# A minibinder against a YdhG-like domain

The surface that the binder covers is a group of strands and their adjoining loops on a YdhG-like domain-containing protein from Actinomycetota, with a helix at its edge. It presents aromatic rings, histidines, small hydroxyl-bearing side chains and arginines. The binder is a helical protein of 75 residues. All structures here are computed rather than measured, as is every judgment that a mutation strengthens, weakens or preserves binding.

Target sequence: MESVDEYLAAQPDANRKALDRIRKIVKKTLPGSEDAYSYAIIGFRYNKKFVIYISGWQDHLSFHGFSVPLGNELVAKYPAFLKLKGRTLHFQPKPDIPEQMVRELVLARVAELGL

Starting binder sequence: MSFGDAERLIRRELAGSPDLAERIARRVRRRPHRIKSLAVFFRVLRIIARGAAENPEPDAVDPVELVYERIPHYQ

The starting binder meets the target through its third and fourth helices and the loop between them. Each variant is made from, and compared with, the parent sequence, meaning the best design up to that point.

## The Trp57 and Tyr39 patches of the target

With glutamine in place of Glu54 and lysine in place of Glu69, the binder is predicted to hold the target about as tightly as the parent sequence does. Gln54, on the third helix, keeps the hydrogen bond to target Ser38. Lys69, on the fourth, still lies against target Trp57 and His60 and bonds to the latter, but trades hydrogen bonds with Ser62 and His90 for a salt bridge to the target's Asp59. Neither mutation is kept.

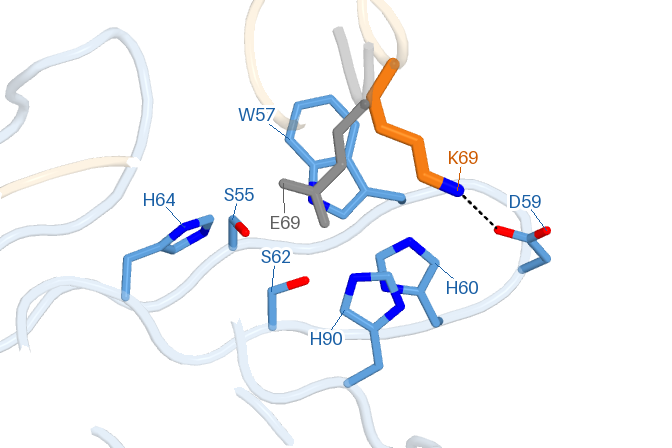
Lysine in place of binder Glu69 near target Trp57, Asp59 and His60, with the old side chain gray, the new one orange and target residues blue. Dashes in these pictures mark polar contacts in a single prediction; the text follows the consensus of the predictions, so the two can differ.

With asparagine in place of Glu69, predicted binding improves. The shorter, neutral side chain stays against target Trp57 and His60 but gives up the glutamate's hydrogen bonds. The binder shifts, losing some bonds elsewhere while its Ile71 and Pro72 reach target Trp57 and its Val61 reaches target Ile41. The benefit may come from this reseating, and Asn69 is carried forward.

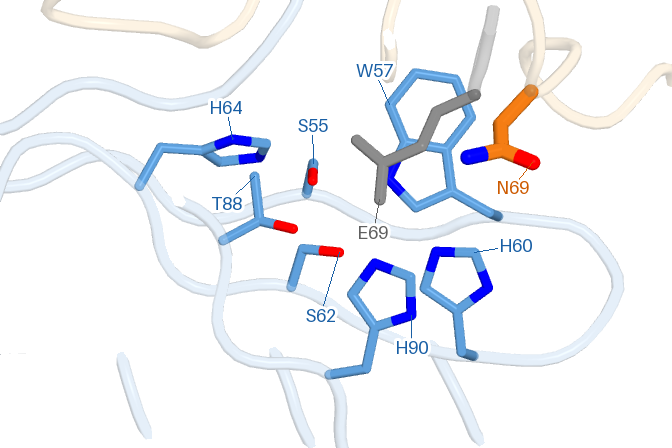
Asparagine in place of binder Glu69, with target Trp57, His60, Ser62 and His90.

Arginine in place of Gly51 amounts to a large downgrade in predicted binding. The glycine, on the third helix, only grazes target Ser38 and Tyr39. Arginine hydrogen-bonds to Ser38 and lies against Tyr39 and Phe50, but the binder adopts a different orientation, which suggests that the original arrangement has no room for it. The glycine stays.

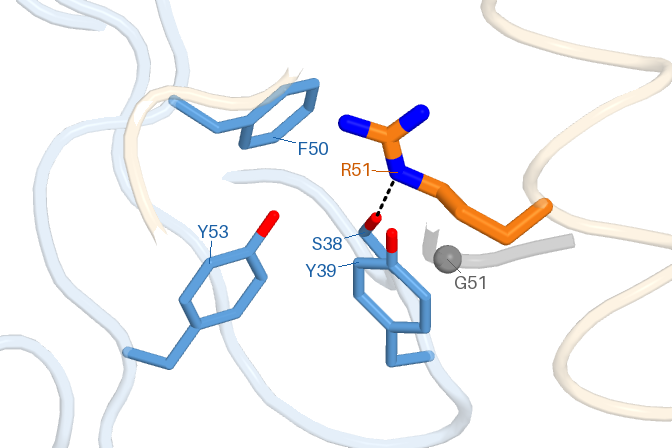
Arginine in place of binder Gly51, with target Ser38, Tyr39 and Phe50.

After isoleucine goes in place of Val61 and leucine in place of Arg70, the binder is expected to grip more tightly than the parent sequence. Ile61, in the loop, keeps valine's contacts with target Tyr39, Tyr53 and His64, though not Ile41. Leu70 rests on target Trp57, which the arginine hardly reached in the parent. As the binder shifts, its His73 replaces Ile71 and Pro72 on that ring, its Ile48 meets target Tyr39, and its Asp62 bonds to the backbone of target Arg87. Aliphatic side chains plausibly suit these aromatic surfaces, but neither mutation can be credited alone. Both are kept.

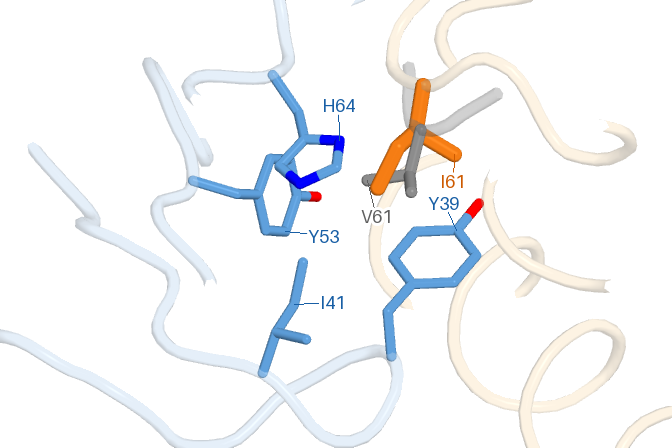
Isoleucine in place of binder Val61, with target Tyr39, Ile41, Tyr53 and His64.

## The binder's third helix and the adjoining loop

As for asparagine in place of Glu54 and aspartate in place of Glu57, predicted binding is essentially unaffected. Asn54 loses the hydrogen bond to target Ser38, so that bond appears dispensable. Asp57, though shorter than glutamate, preserves the salt bridge to target Arg109. The parent sequence stands.

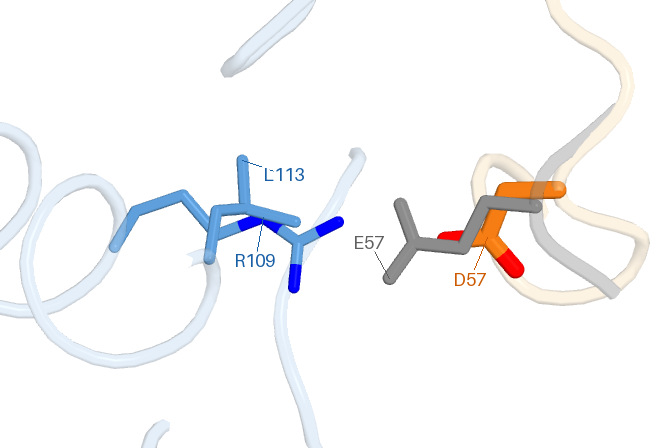
Aspartate in place of binder Glu57, with target Arg109 and Leu113.

Arginine in place of Ile61, together with methionine in place of Tyr74, is a severe downgrade to modelled binding. Arg61 abandons the snug contact with target Tyr39, Tyr53 and His64 and merely brushes Tyr39 and Arg87. Position 74 goes from marginal contact to no lasting contact. A long, charged side chain in an aromatic site is the likelier cause, although it is not tested alone. Both mutations are discarded.

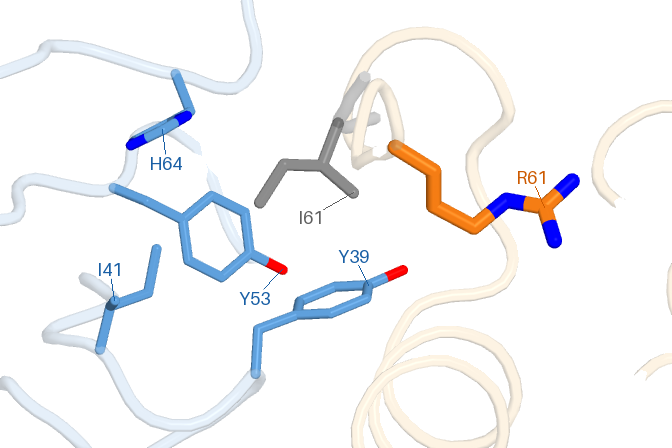
Arginine in place of binder Ile61, with target Tyr39, Tyr53 and His64.

With arginine in place of Gly51 and phenylalanine in place of Ala52, the binder is predicted to hold on far more loosely than the parent sequence. Both new side chains lie against target Tyr39, but the backbone hydrogen bond from position 52 to that tyrosine disappears. The binder shifts and, despite some new contacts, loses its bonds to target Ser38, Tyr53 and Arg87. The added bulk probably displaces the helix, and neither mutation is retained.

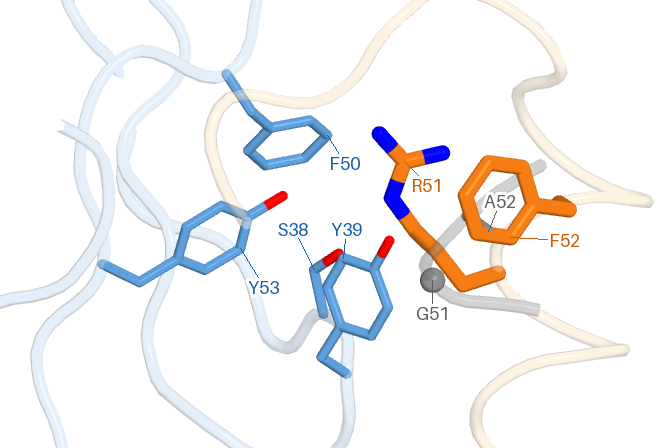
Arginine and phenylalanine in place of binder Gly51 and Ala52, with target Ser38, Tyr39, Phe50 and Tyr53.

In the case of leucine in place of Glu54 and glycine in place of Asn55, computed binding suffers greatly. Neither new residue keeps a lasting contact, so the hydrogen bonds to target Ser38 and Tyr53 and the contact with target Phe50 all go, as does the bond from binder Asp62 to target Arg87. Since the Ser38 bond was lost earlier without evident cost, suspicion falls on the removal of Asn55, though the leucine may contribute. The variant is dropped.

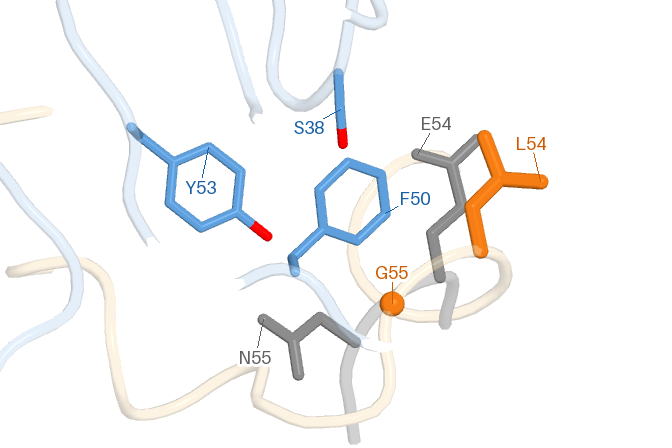
Leucine and glycine in place of binder Glu54 and Asn55, with target Ser38, Phe50 and Tyr53.

Arginine in place of Gly51, now made alone in the parent carrying Ile61 and Leu70, counts as a major downgrade to predicted binding. It bonds to target Ser38 and Tyr53 and lies against Tyr39 and Phe50. However, the binder shifts, and its Ala52, Glu54 and Asn55 lose contacts with target Tyr39, Ser38 and Phe50, respectively. The arginine seems to gain its contacts at its neighbors' expense and is not kept.

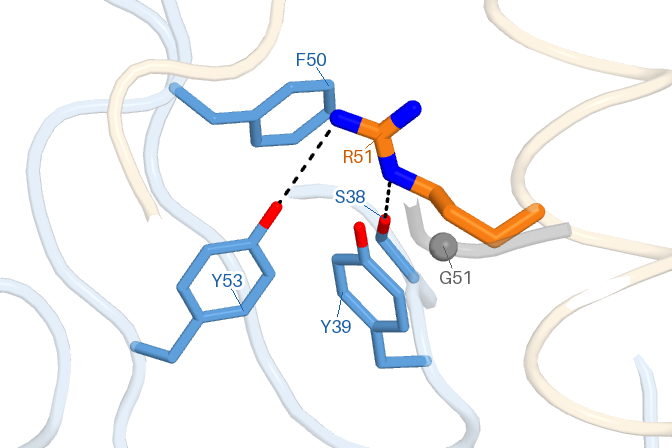
Arginine in place of binder Gly51, with target Ser38, Tyr39, Phe50 and Tyr53.

After tyrosine goes in place of Gly51 and tryptophan in place of Ile61, the binder is expected to hold the target much more weakly than the parent sequence. No reliable arrangement of the complex emerges, so new contacts cannot be described. Both mutations put large rings near target Tyr39, making crowding a reasonable guess. Neither is adopted.

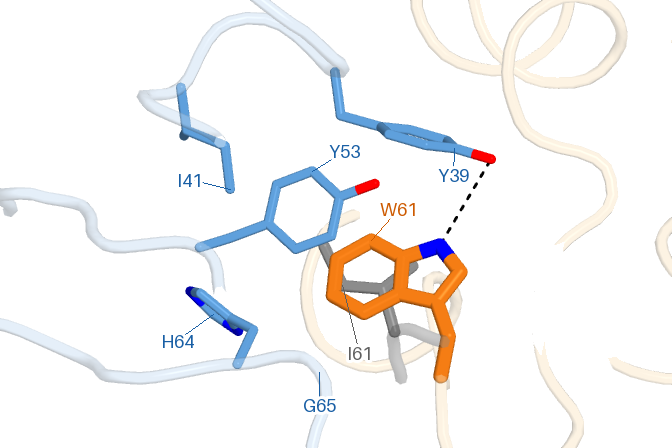
Tryptophan in place of binder Ile61, with target Tyr39, Tyr53 and His64.

## The binder's fourth helix and the target's histidines

With glutamate back in place of Asn69, predicted binding is about the same. Where asparagine only rests on target Trp57, glutamate also touches His60 and hydrogen-bonds to Trp57, His60 and Ser62. These bonds may only repay the cost of taking a charge out of water. Asparagine's earlier advantage appears to depend on the surrounding sequence, but it remains in the parent.

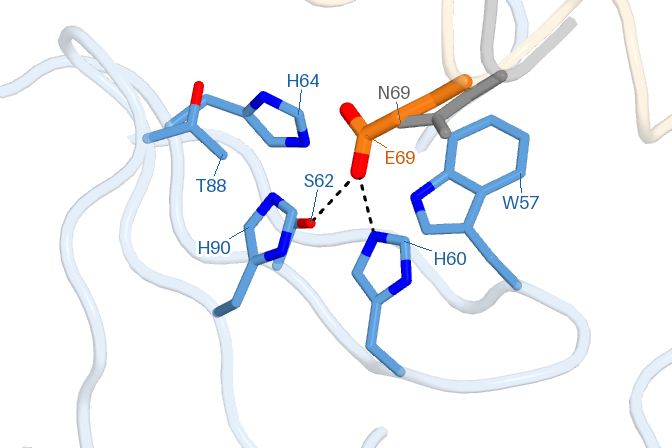
Glutamate in place of binder Asn69, with target Trp57, His60 and Ser62.

Histidine in place of Arg27, combined with aspartate in place of Glu65, is a predicted upgrade to binding. Position 27, on the second helix, has no lasting target contact before or after. Glu65 only skims target Lys85 and Thr88, whereas Asp65 sits against Thr88 and hydrogen-bonds to both it and His90. The shorter side chain probably places its carboxylate better, although an indirect effect of His27 cannot be excluded. Both enter the parent sequence.

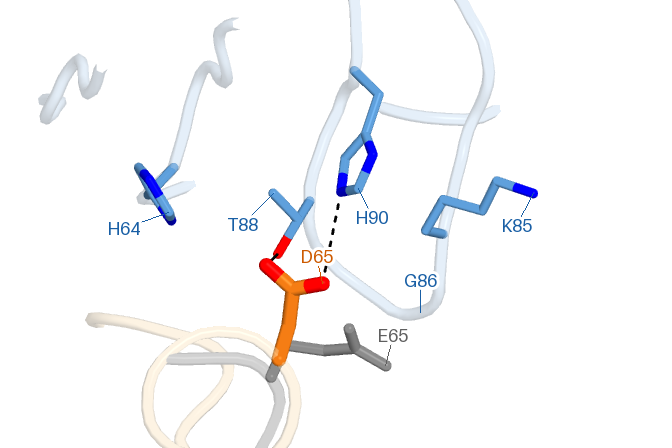
Aspartate in place of binder Glu65, with target Lys85, Thr88 and His90.

With arginine in place of Gly51 and glutamate in place of Asn69, the modelled binder holds on far more loosely than the parent sequence. Glu69 bonds to target Trp57, His60, Ser62 and His90. Arg51 again wedges among target Ser38, Tyr39, Phe50 and Tyr53, and the shifted binder loses the same contacts from Ala52, Glu54 and Asn55. The single mutations tested earlier point to the arginine as the cause. The parent is unchanged.

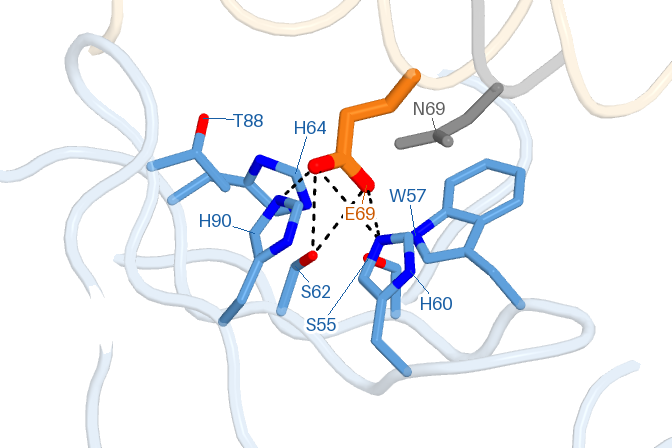
Glutamate in place of binder Asn69, with target Trp57, His60, Ser62 and His90.

## Around target Ser38 and Tyr39

As for arginine in place of Gly51 with threonine in place of Asp59, predicted binding suffers badly. In the parent, the binder's Asp59 makes a backbone hydrogen bond with target Arg87, but the variant has no dependable placement to compare. Arg51 is damaging enough alone that little can be learned about the threonine. Both are set aside.

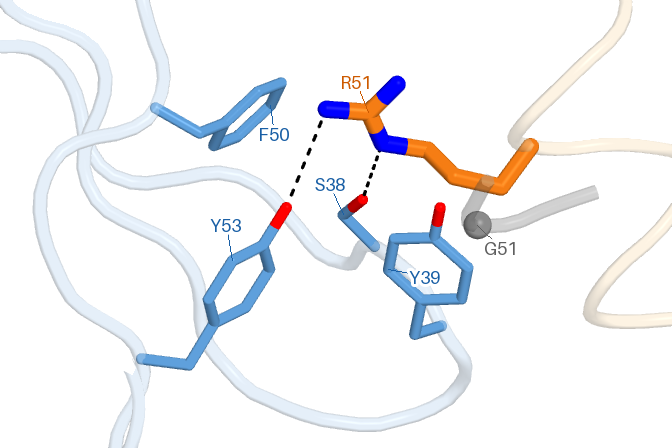
Arginine in place of binder Gly51, with target Ser38, Tyr39, Phe50 and Tyr53.

Tyrosine in place of Leu20, with glycine in place of Ala52, represents an upgrade in computed binding. Leu20, on the second helix, has no stable contact, whereas Tyr20 lies against target Tyr39 and hydrogen-bonds to it. Gly52 keeps the backbone bond to the same residue. Binder Glu57 exchanges a salt bridge with target Lys49 for one with Arg109, and binder Asp59 forms one with target Arg87, while contacts from binder Ile48 to target Tyr39 and from binder Ala60 to target Gly65 lapse. Removing alanine's methyl group may make room for the tyrosine, but the two effects are not separated. Both mutations are carried forward.

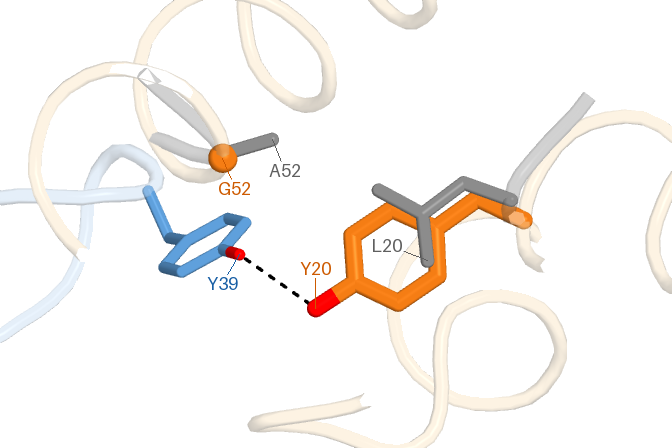
Tyrosine and glycine in place of binder Leu20 and Ala52, with target Tyr39.

After arginine goes in place of both Lys36 and Gly51, the binder is predicted to hold the target far less tightly than the parent sequence. The complex cannot be modelled with confidence. Lys36 has no persistent target contact in the parent, so the familiar bulk at position 51 is the probable cause. The variant is not kept.

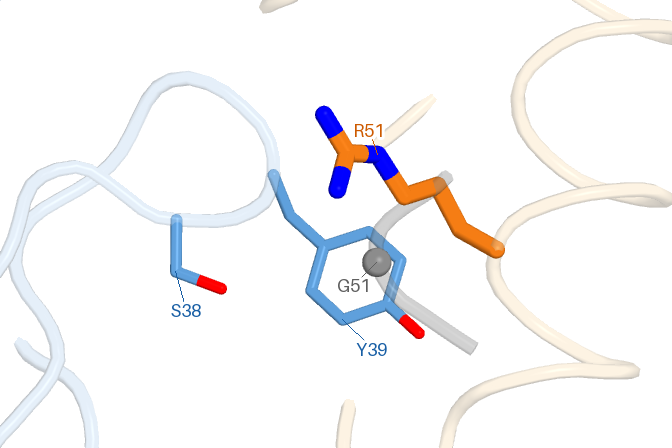
Arginine in place of binder Gly51, with target Ser38 and Tyr39.

## What the target wants from a binder

The best design carries Tyr20, His27, Gly52, Ile61, Asp65, Asn69 and Leu70. It is predicted to bind far better than the starting sequence, with a confidently modelled interface.

Final binder sequence: MSFGDAERLIRRELAGSPDYAERIARHVRRRPHRIKSLAVFFRVLRIIARGGAENPEPDAIDPVDLVYNLIPHYQ

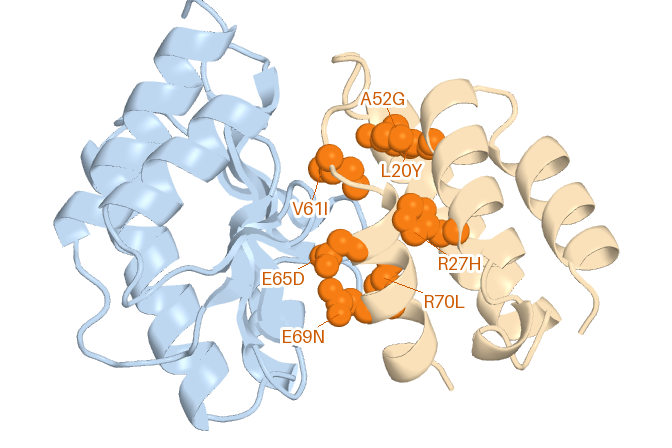
The final complex, with the target pale blue, the binder pale orange and side chains that differ from the start as orange spheres.

The predictions favor a binder that closely covers target Tyr39, using a tyrosine at position 20, medium aliphatic side chains at 47, 61 and 66, and a small residue at 52 whose backbone can bond to it. Target Trp57 is covered by leucines at 66 and 70 and by position 69, where asparagine serves and extra hydrogen bonds bring no clear predicted gain.

Among polar contacts, the predictions favor Asn55 against target Phe50 and Tyr53, either acidic residue at 57 facing target Arg109, and aspartate at 65 for target Thr88 and His90. Binder residues 59 to 62 hold target Arg87, largely through backbone bonds. Position 54 tolerates glutamate, glutamine or asparagine.

Above all, the predictions favor keeping glycine at 51, since every variant with a large residue there fares far worse, even when that residue makes new contacts. On evidence from paired mutations, they also argue against bulk at 52, a charged or oversized residue at 61, and stripping the polar side chains from 54 and 55 together.